Edits to a minibinder against an Actinomycetes PaaR repeat-containing protein

The starting design was a 94-residue minibinder that laid two helices and nearby loops against a proline-rich surface of a PaaR repeat-containing protein from Actinomycetes.

Target sequence, possibly one domain of the protein: MPNAAREGDPVTGTDTHLVLVPGPGGPVPVPQPLPFAGTLVSGLSPDVLIDGRPAAVVGSGVVNSPGHLPVPPGTGFVNPPLNRGTVLSGSLTVLVNGAGLARLGDPVTTCCDVPGAPATITAGSPGVVAG

Starting design: GFNYYNYYGGGNMTEAQRIEMLIYQLEEHLKAFSDMDEVPKPIAEVSKEHIRMFIENLDKKVAKKLLKILDSDKDIREIFKEILKIAKEELKKQ

A model of the two together, with the target as the first chain:
């Protein structure tokens, strides 16, 4: 059973964005995989605590920090990154105020331009688990 | 996939500009870490991989030196501060 997630637990993954690369005919869009990383910060339980921290649920939010910047030779983005993610799914049996409890390994949708594997919650409560 | 890496990597950005981008990114990561009591291990690992992307754009001798520090068993803040110091010294040589 995976460890339960709370406020402050890490979410990590990779966003692929289209970046603009300078060329003789002007900027060219190029896919660039960029690391996404942040901690669960919003859409948390108002009244359920796990290890003294608000429980995370389906719909909980994360902010990419620091926000995406293109890696050279990229100089800009085709679409400005939103730098946000949302827990996509969680426990089907443990509900917190009607939303599935989020856990270590649960998927998080992010702000990529090119579809890929979702980000995941990459650490949780050391002592609280849920099926 | 395109031949654009040979075209753009050789012509558009100076070594000084690449070093400035690394410095900027290091400072942004350190700023993000300052809001944390402890940096979670998964965040530290992704942050190292992010910085690796910028280091690998530098001159090979400089990159090799910095990658050795990046891969050391020190606290992430210490690693990034040490790399930042060296990057600033390298920028002065440009």
């Amino acid at each position: 059973m995976p460890n339960a997630a709370r406020e402050g637990d890490p979410v990590t993954g990779t966003d692929t964005h289209l970046v603009l690369v300078p060329g003789p005919g002007g900027p060219v869009p190029v896919p660039q995989p960029l690391p996404f990383a942040g901690t669960l910060v919003s859409g948390l339980s108002p009244d359920v605590l796990i290890d003294g921290r608000p429980a995370a649920v389906v719909g909980s939010g994360v902010v990419n920090s620091p926000g995406h910047l293109p890696v050279p030779p990229g100089t800009g983005f085709v679409n400005p990154p939103l730098n946000r993610g949302t827990v996509l799914s969680g426990s089907l049996t443990v509900l917190v105020n009607g939303a599935g409890l989020a856990r270590l390994g649960d998927p998080v949708t992010t702000c990529c331009d090119v579809p890929g594997a979702p980000a995941t919650i990459t650490a949780g409560s050391p002592g609280v688990v849920a099926g | 996939g395109f031949n654009y890496y040979n075209y753009y990597g050789g012509g558009n950005m100076t070594e000084a500009q690449r070093i400035e981008m690394l410095i900027y990114q290091l400072e942004e990561h350190l700023k993000a870490f300052s809001d944390m009591d402890e940096v979670p291990k998964p965040i530290a690992e992704v942050s190292k991989e992010h910085i690796r992307m910028f280091i690998e754009n530098l001159d090979k001798k400089v990159a090799k030196k910095l990658l050795k520090i990046l891969d050391s068993d020190k606290d992430i803040r210490e690693i990034f501060k040490e790399i930042l110091k060296i990057a600033k010294e390298e920028l002065k040589k440009q």

Helix 1 of the binder faced a target loop, with M21 on target P72, Y24 on target L69, and E28 and H29 on target P66. Helix 2 began over the target's strands, where P42 met target P10 and T122, I43 covered target P10, A37 and G38, and V46 lay against target T12, P35 and A37. Further along, H50, M53 and F54 spanned target P35, V71 and P72, and N57 hydrogen-bonded to the backbone of that last proline. From the binder's loops, Y8, M13 and P40 reached target P22, P72 and P10, respectively.

All structures and binding effects described here were computational predictions, not experimental findings. Each trial edited the best design so far, called the parent. Residues belong to the binder unless assigned to the target.

Trial 1. M21V with N57D was predicted to be severely damaging. Both original residues had engaged target P72, and the variant could not be placed reliably. Valine may have lacked methionine's reach, while aspartate lacks the amide with which asparagine can donate a hydrogen bond to a backbone carbonyl.

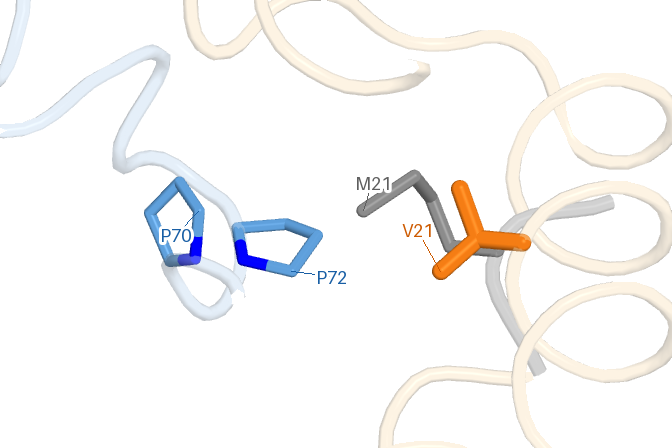
M21V beside target P70 and P72, with the old side chain gray, the new one orange and target residues blue. Dashes in these pictures mark polar contacts in a single prediction; some don't hold up in repeat predictions, and the text doesn't count them.

Trial 2. Together, M21F, Q25H and P42L were predicted to be highly damaging. M21 had rested on target P72, Q25 had grazed target L69, and P42 had met target P10 and T122. No dependable pose remained, and with both ends of the interface altered, the cause could not be assigned.

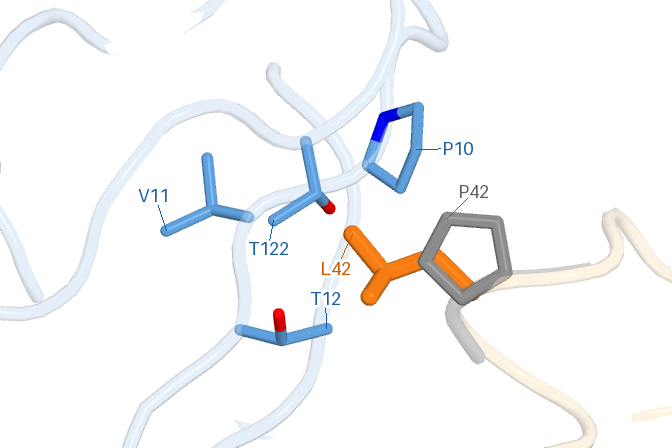
P42L overlaid on the parent's pose, near target P10, T12 and T122.

Trial 3. I43Y alone was predicted to be very damaging. Isoleucine had fitted against target P10, A37 and G38, whereas the tyrosine variant had no credible placement. A long aromatic side chain probably needed more room than this close approach to the strands allowed.

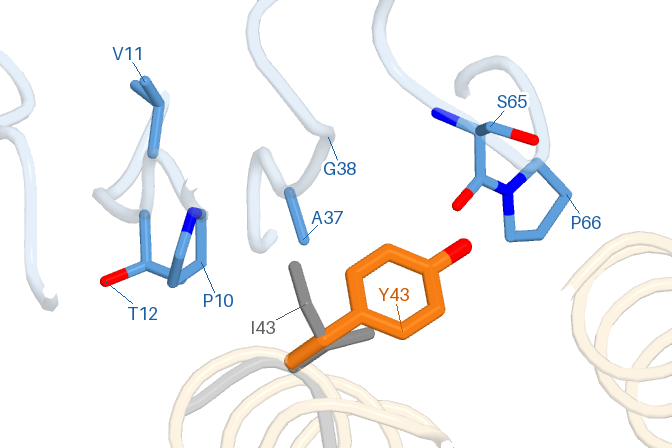
I43Y in the parent's pose, with target P10, A37 and G38.

Trial 4. The prediction for P42H was strongly damaging. Proline's compact ring had sat against target P10 and T122, and with histidine the binding arrangement became uncertain. The bulkier imidazole may have fitted poorly at the start of helix 2.

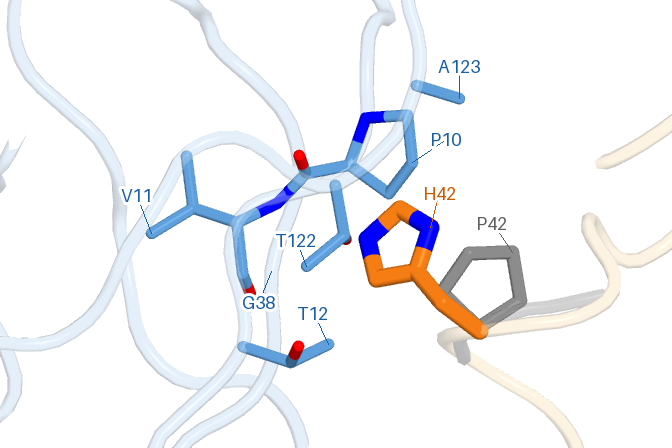
P42H superimposed on the parent, beside target P10 and T122.

Trial 5. Pairing E28I with I43V was predicted to be severely damaging. E28 had leaned on target P66 and I43 on target P10, A37 and G38, but no trustworthy complex emerged. Valine may have underfilled its patch, or the branched isoleucine may have suited helix 1 poorly.

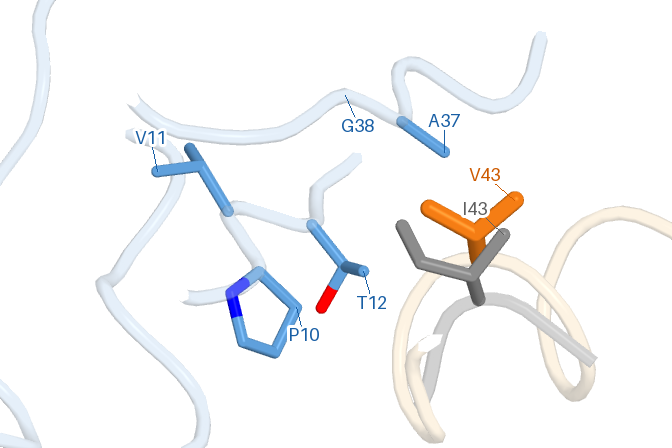
I43V overlaid on the parent, against target P10, A37 and G38.

Trial 6. F54E was predicted to be highly damaging. The phenyl ring had covered target V71 and P72, and the variant lacked a well-defined pose. Glutamate would presumably have had to shed water against these nonpolar residues without a compensating partner.

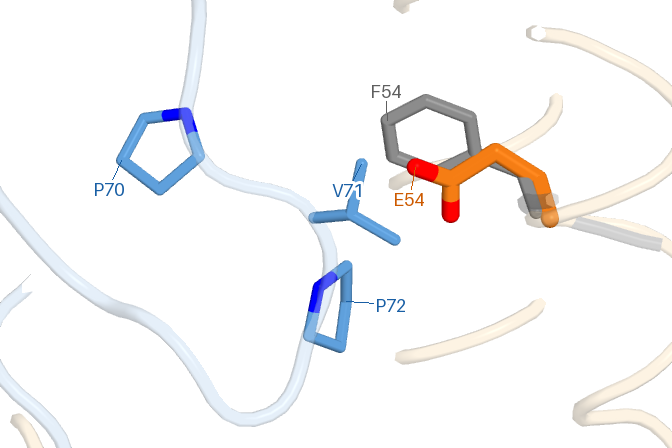
F54E in the parent's pose, near target P70, V71 and P72.

Trial 7. For I43W, a very damaging effect was predicted. No reliable arrangement replaced the packing of isoleucine on target P10, A37 and G38. As with tyrosine, the result suggested that extra hydrophobic surface could not make up for an unsuitable shape.

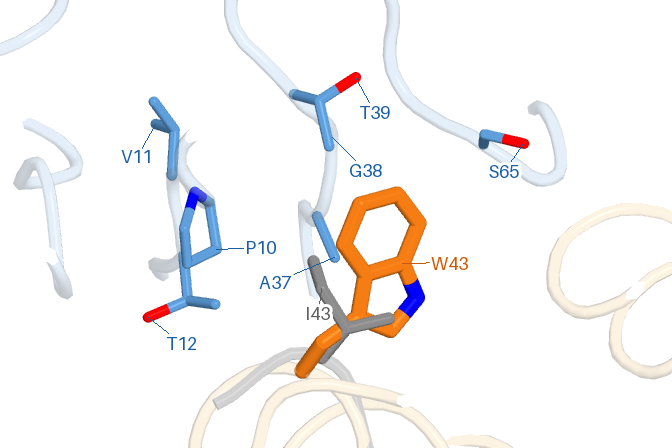
I43W among target P10, A37, G38 and T39.

Trial 8. I43N combined with M53Y was predicted to be strongly damaging. The variant's placement was unresolved. Asparagine brought a polar amide to the position facing target P10, A37 and G38, while a rigid ring replaced the flexible methionine that had bridged target P35 and V71. Either could have been responsible.

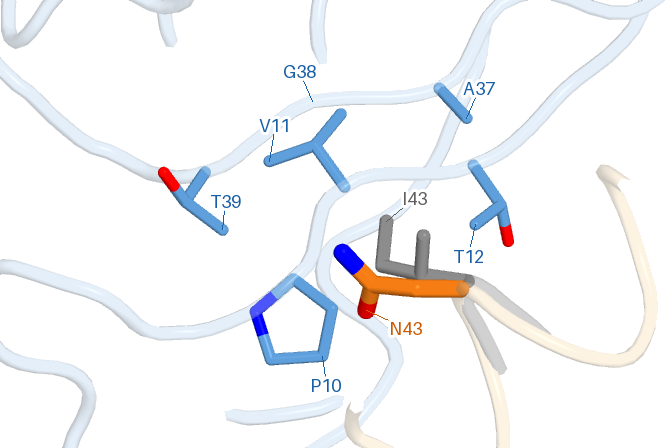
I43N superimposed on the parent, with target P10, A37 and G38.

Trial 9. Y8W was predicted to be advantageous, and the variant became the parent. Tyrosine had rested on target P22, whereas tryptophan lay against target L69, P70 and T75. It hydrogen-bonded to the backbone of target P70, and its own backbone bonded to that of target T75. The indole, which offers a broad face and an NH donor, plausibly suited a loop presenting nonpolar side chains and backbone carbonyls.

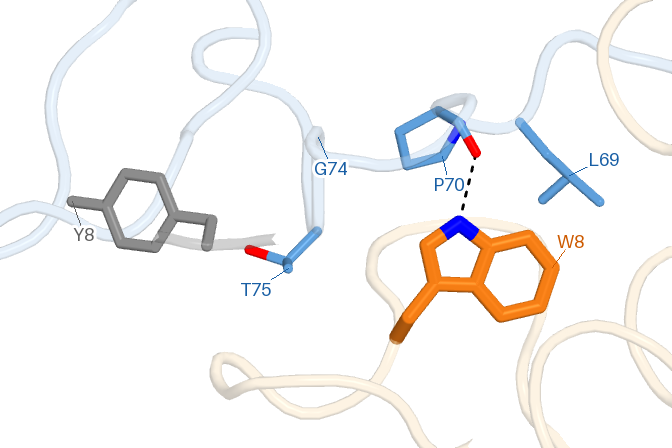
Y8W near target L69, P70 and T75, with the old binder overlaid on the new pose.

Trial 10. H29K was predicted to be severely damaging. Histidine had lain against target P66, and the lysine variant could not be positioned with confidence. A flat ring may have matched the proline better than a flexible, charged chain did.

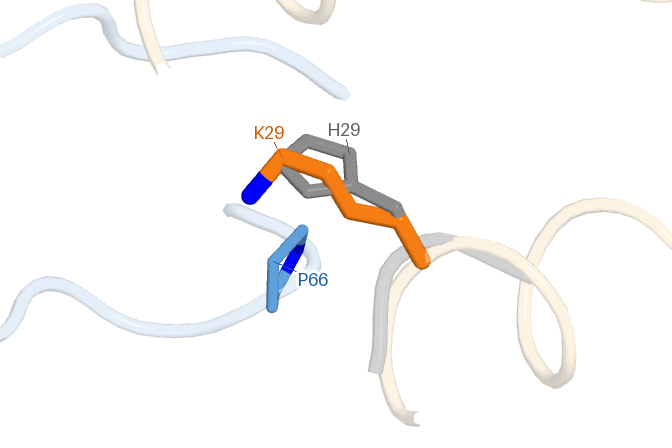
H29K in the parent's pose, beside target P66.

Trial 11. The combination of P42E, V46A and N57T was predicted to be advantageous and was carried forward. In the parent, P42 had touched only target T122, while glutamate also reached target P10. Alanine merely brushed target T12, P35 and A37, where valine had packed, and threonine kept asparagine's contact with target P72. Elsewhere, Y4 gained a contact with target P80. Smaller side chains may have let helix 2 settle differently, but no edit could be credited alone.

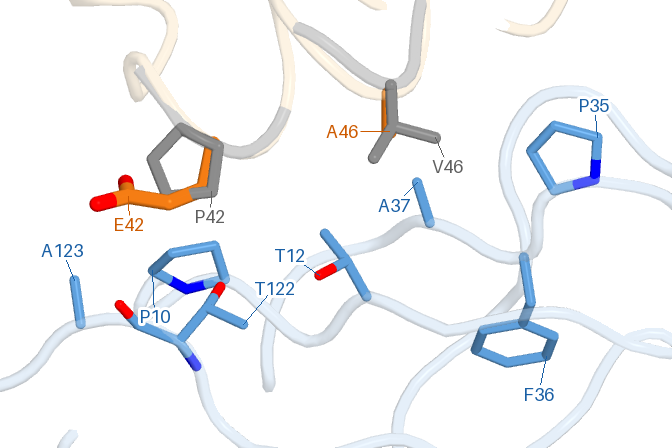
P42E and V46A with target P10, T12, P35, A37 and T122.

Trial 12. E42P with H50N gave a new parent, the pair being predicted to be advantageous. The restored proline met target P10 and T122, as glutamate had, and asparagine only skimmed target P35, on which histidine had rested. F54 extended its contacts to target L69 and P70, while Y4 left target P80. Less bulk at position 50 might have let F54 approach the loop more closely, though the edits were not separated.

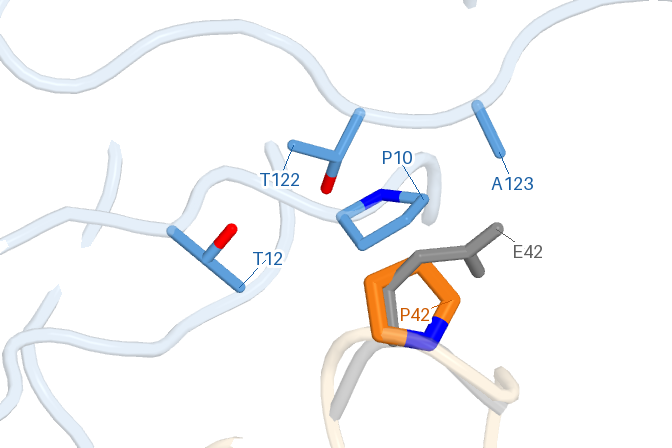
E42P beside target P10, T12 and T122.

Trial 13. W8Y, G9K and I43D were jointly predicted to be very damaging. By then W8 only grazed target T75 and G9 had no persistent contact, whereas I43 still covered target P10, A37 and G38. No dependable pose was obtained. Burying a charge at position 43 seemed the likeliest cause, although it was not isolated.

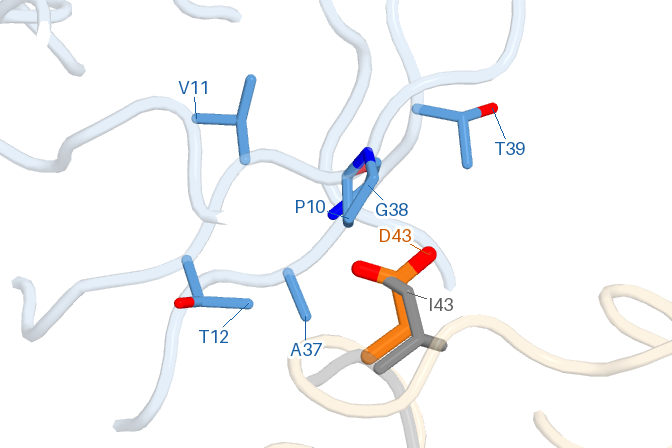
I43D overlaid on the parent, near target P10, A37 and G38.

Trial 14. Y24R with A32S was predicted to be tolerated, with essentially no change, and the parent was kept. Arginine lay on target L69 as tyrosine had, presumably through its aliphatic stem. Serine turned alanine's packing on target S65 into a hydrogen bond, which may have done little more than replace bonds to water.

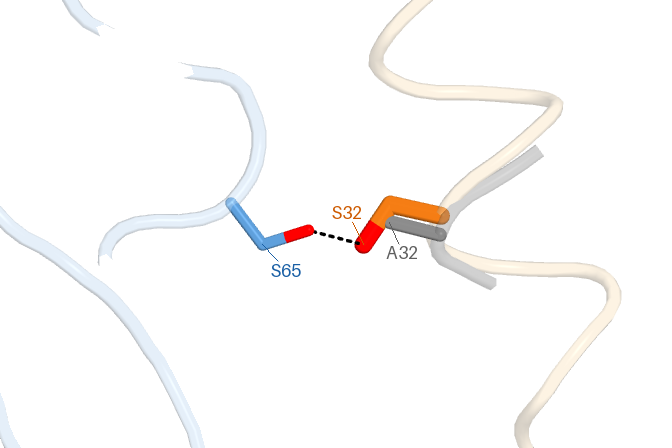
A32S next to target S65.

Trial 15. Y4W, Y5F and R18K were predicted to be tolerated but neutral, and were not retained. Tryptophan preserved the contact with target L69, and lysine that with target P72. Phenylalanine lost tyrosine's hold on target F77 and P80, while A32 left target S65 and F54 left target P70. The contacts did not explain why these losses cost so little.

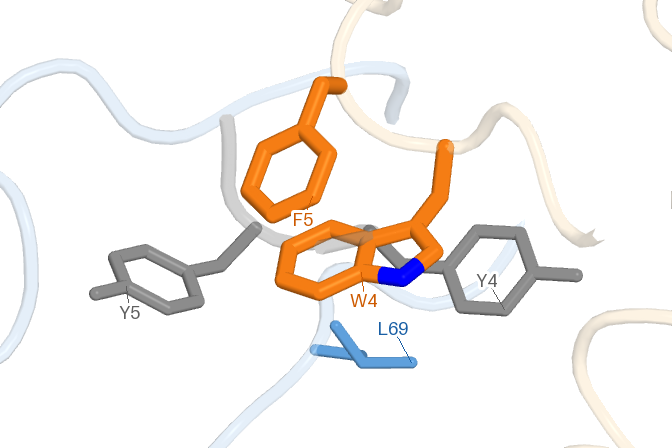
Y5F and Y4W near target L69, with the old binder overlaid on the new pose.

Trial 16. On its own, E28I was predicted to be highly damaging. Glutamate had packed against target P66, and the variant had no convincing placement. Isoleucine branches close to the backbone and may have been unable to lie along the proline in the same way. This edit might therefore have sufficed for the loss in trial 5, leaving the effect of I43V unknown.

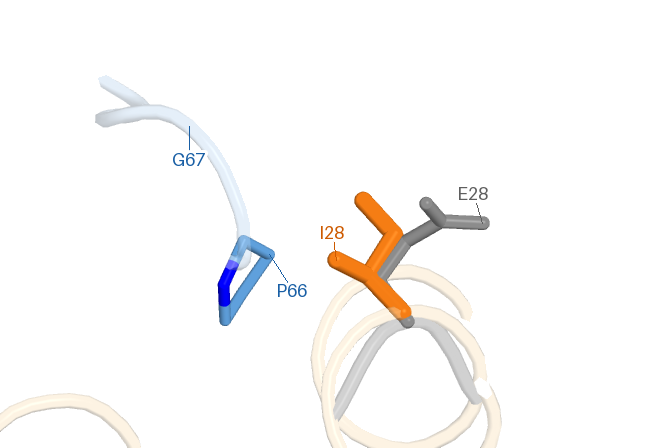
E28I in the parent's pose, beside target P66 and G67.

Trial 17. A severely damaging effect was predicted for P42L with F54L. P42 had met target P10 and T122, and F54 had spread across target L69 through P72. The variant's pose was uncertain. Leucine may have been too bulky at the first site or too poor a substitute for a flat ring at the second.

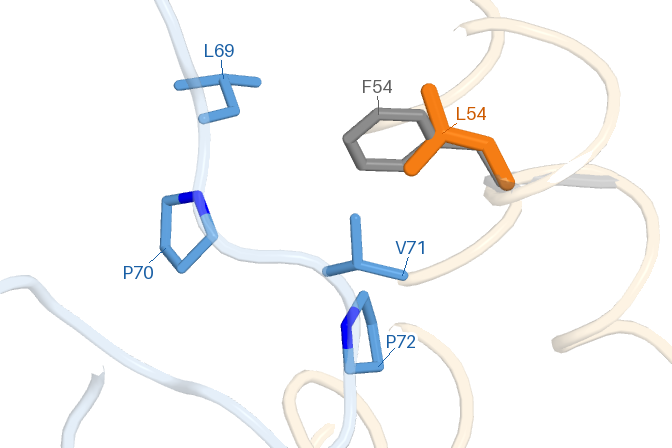
F54L superimposed on the parent, against target L69, P70, V71 and P72.

Trial 18. Y5F, A46E and F54E together were predicted to be strongly damaging. Y5 had rested on target F77 and P80, A46 had skimmed the target's strands, and F54 had covered target L69 through P72. No reliable complex remained. F54E, already damaging alone in trial 6, was the natural suspect, though a charge at position 46 could have contributed.

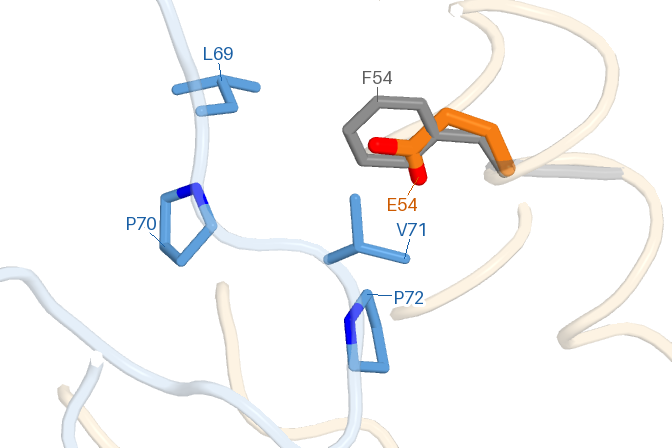
F54E overlaid on the parent, with target L69, P70, V71 and P72.

The best design came from trial 12 and carried Y8W, V46A, H50N and N57T, with proline restored at position 42. Together these edits were predicted to be highly advantageous relative to the start, and the interface was modelled with confidence.

Final design: GFNYYNYWGGGNMTEAQRIEMLIYQLEEHLKAFSDMDEVPKPIAEASKENIRMFIETLDKKVAKKLLKILDSDKDIREIFKEILKIAKEELKKQ

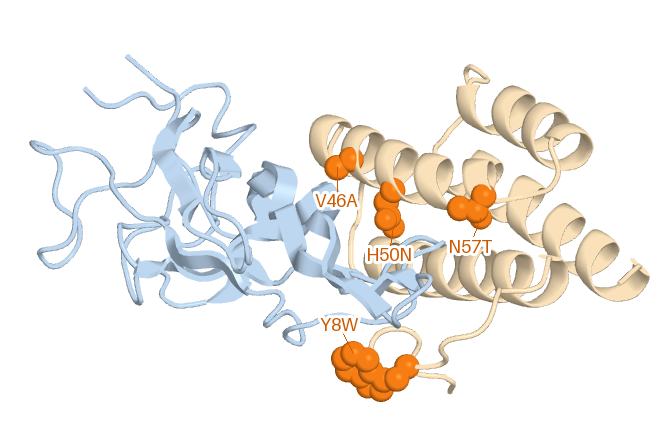
The whole final complex, with the target pale blue, the binder pale orange and side chains that differ from the start as orange spheres.

Overall, the predictions favored closely fitted, largely nonpolar packing on two target regions. On the strands, they favored isoleucine at position 43 over target P10, A37 and G38, beside proline at 42, although glutamate there was also compatible. On the target's proline-rich loop, they favored phenylalanine at 54 across target L69 through P72, with glutamate at 28 and histidine at 29 against target P66. M21 and M53 added packing but were never edited alone. Tryptophan was preferred at 8, although its contacts later faded, and smaller residues at 46 and 50 and threonine at 57 were favored within combinations. Positions 4, 5, 18, 24 and 32 accepted the replacements tried. The predictions argued against large aromatics at 43, histidine at 42, a negative charge at 54, isoleucine at 28 and lysine at 29 and, less certainly, against polar residues at 43 and leucine at 42.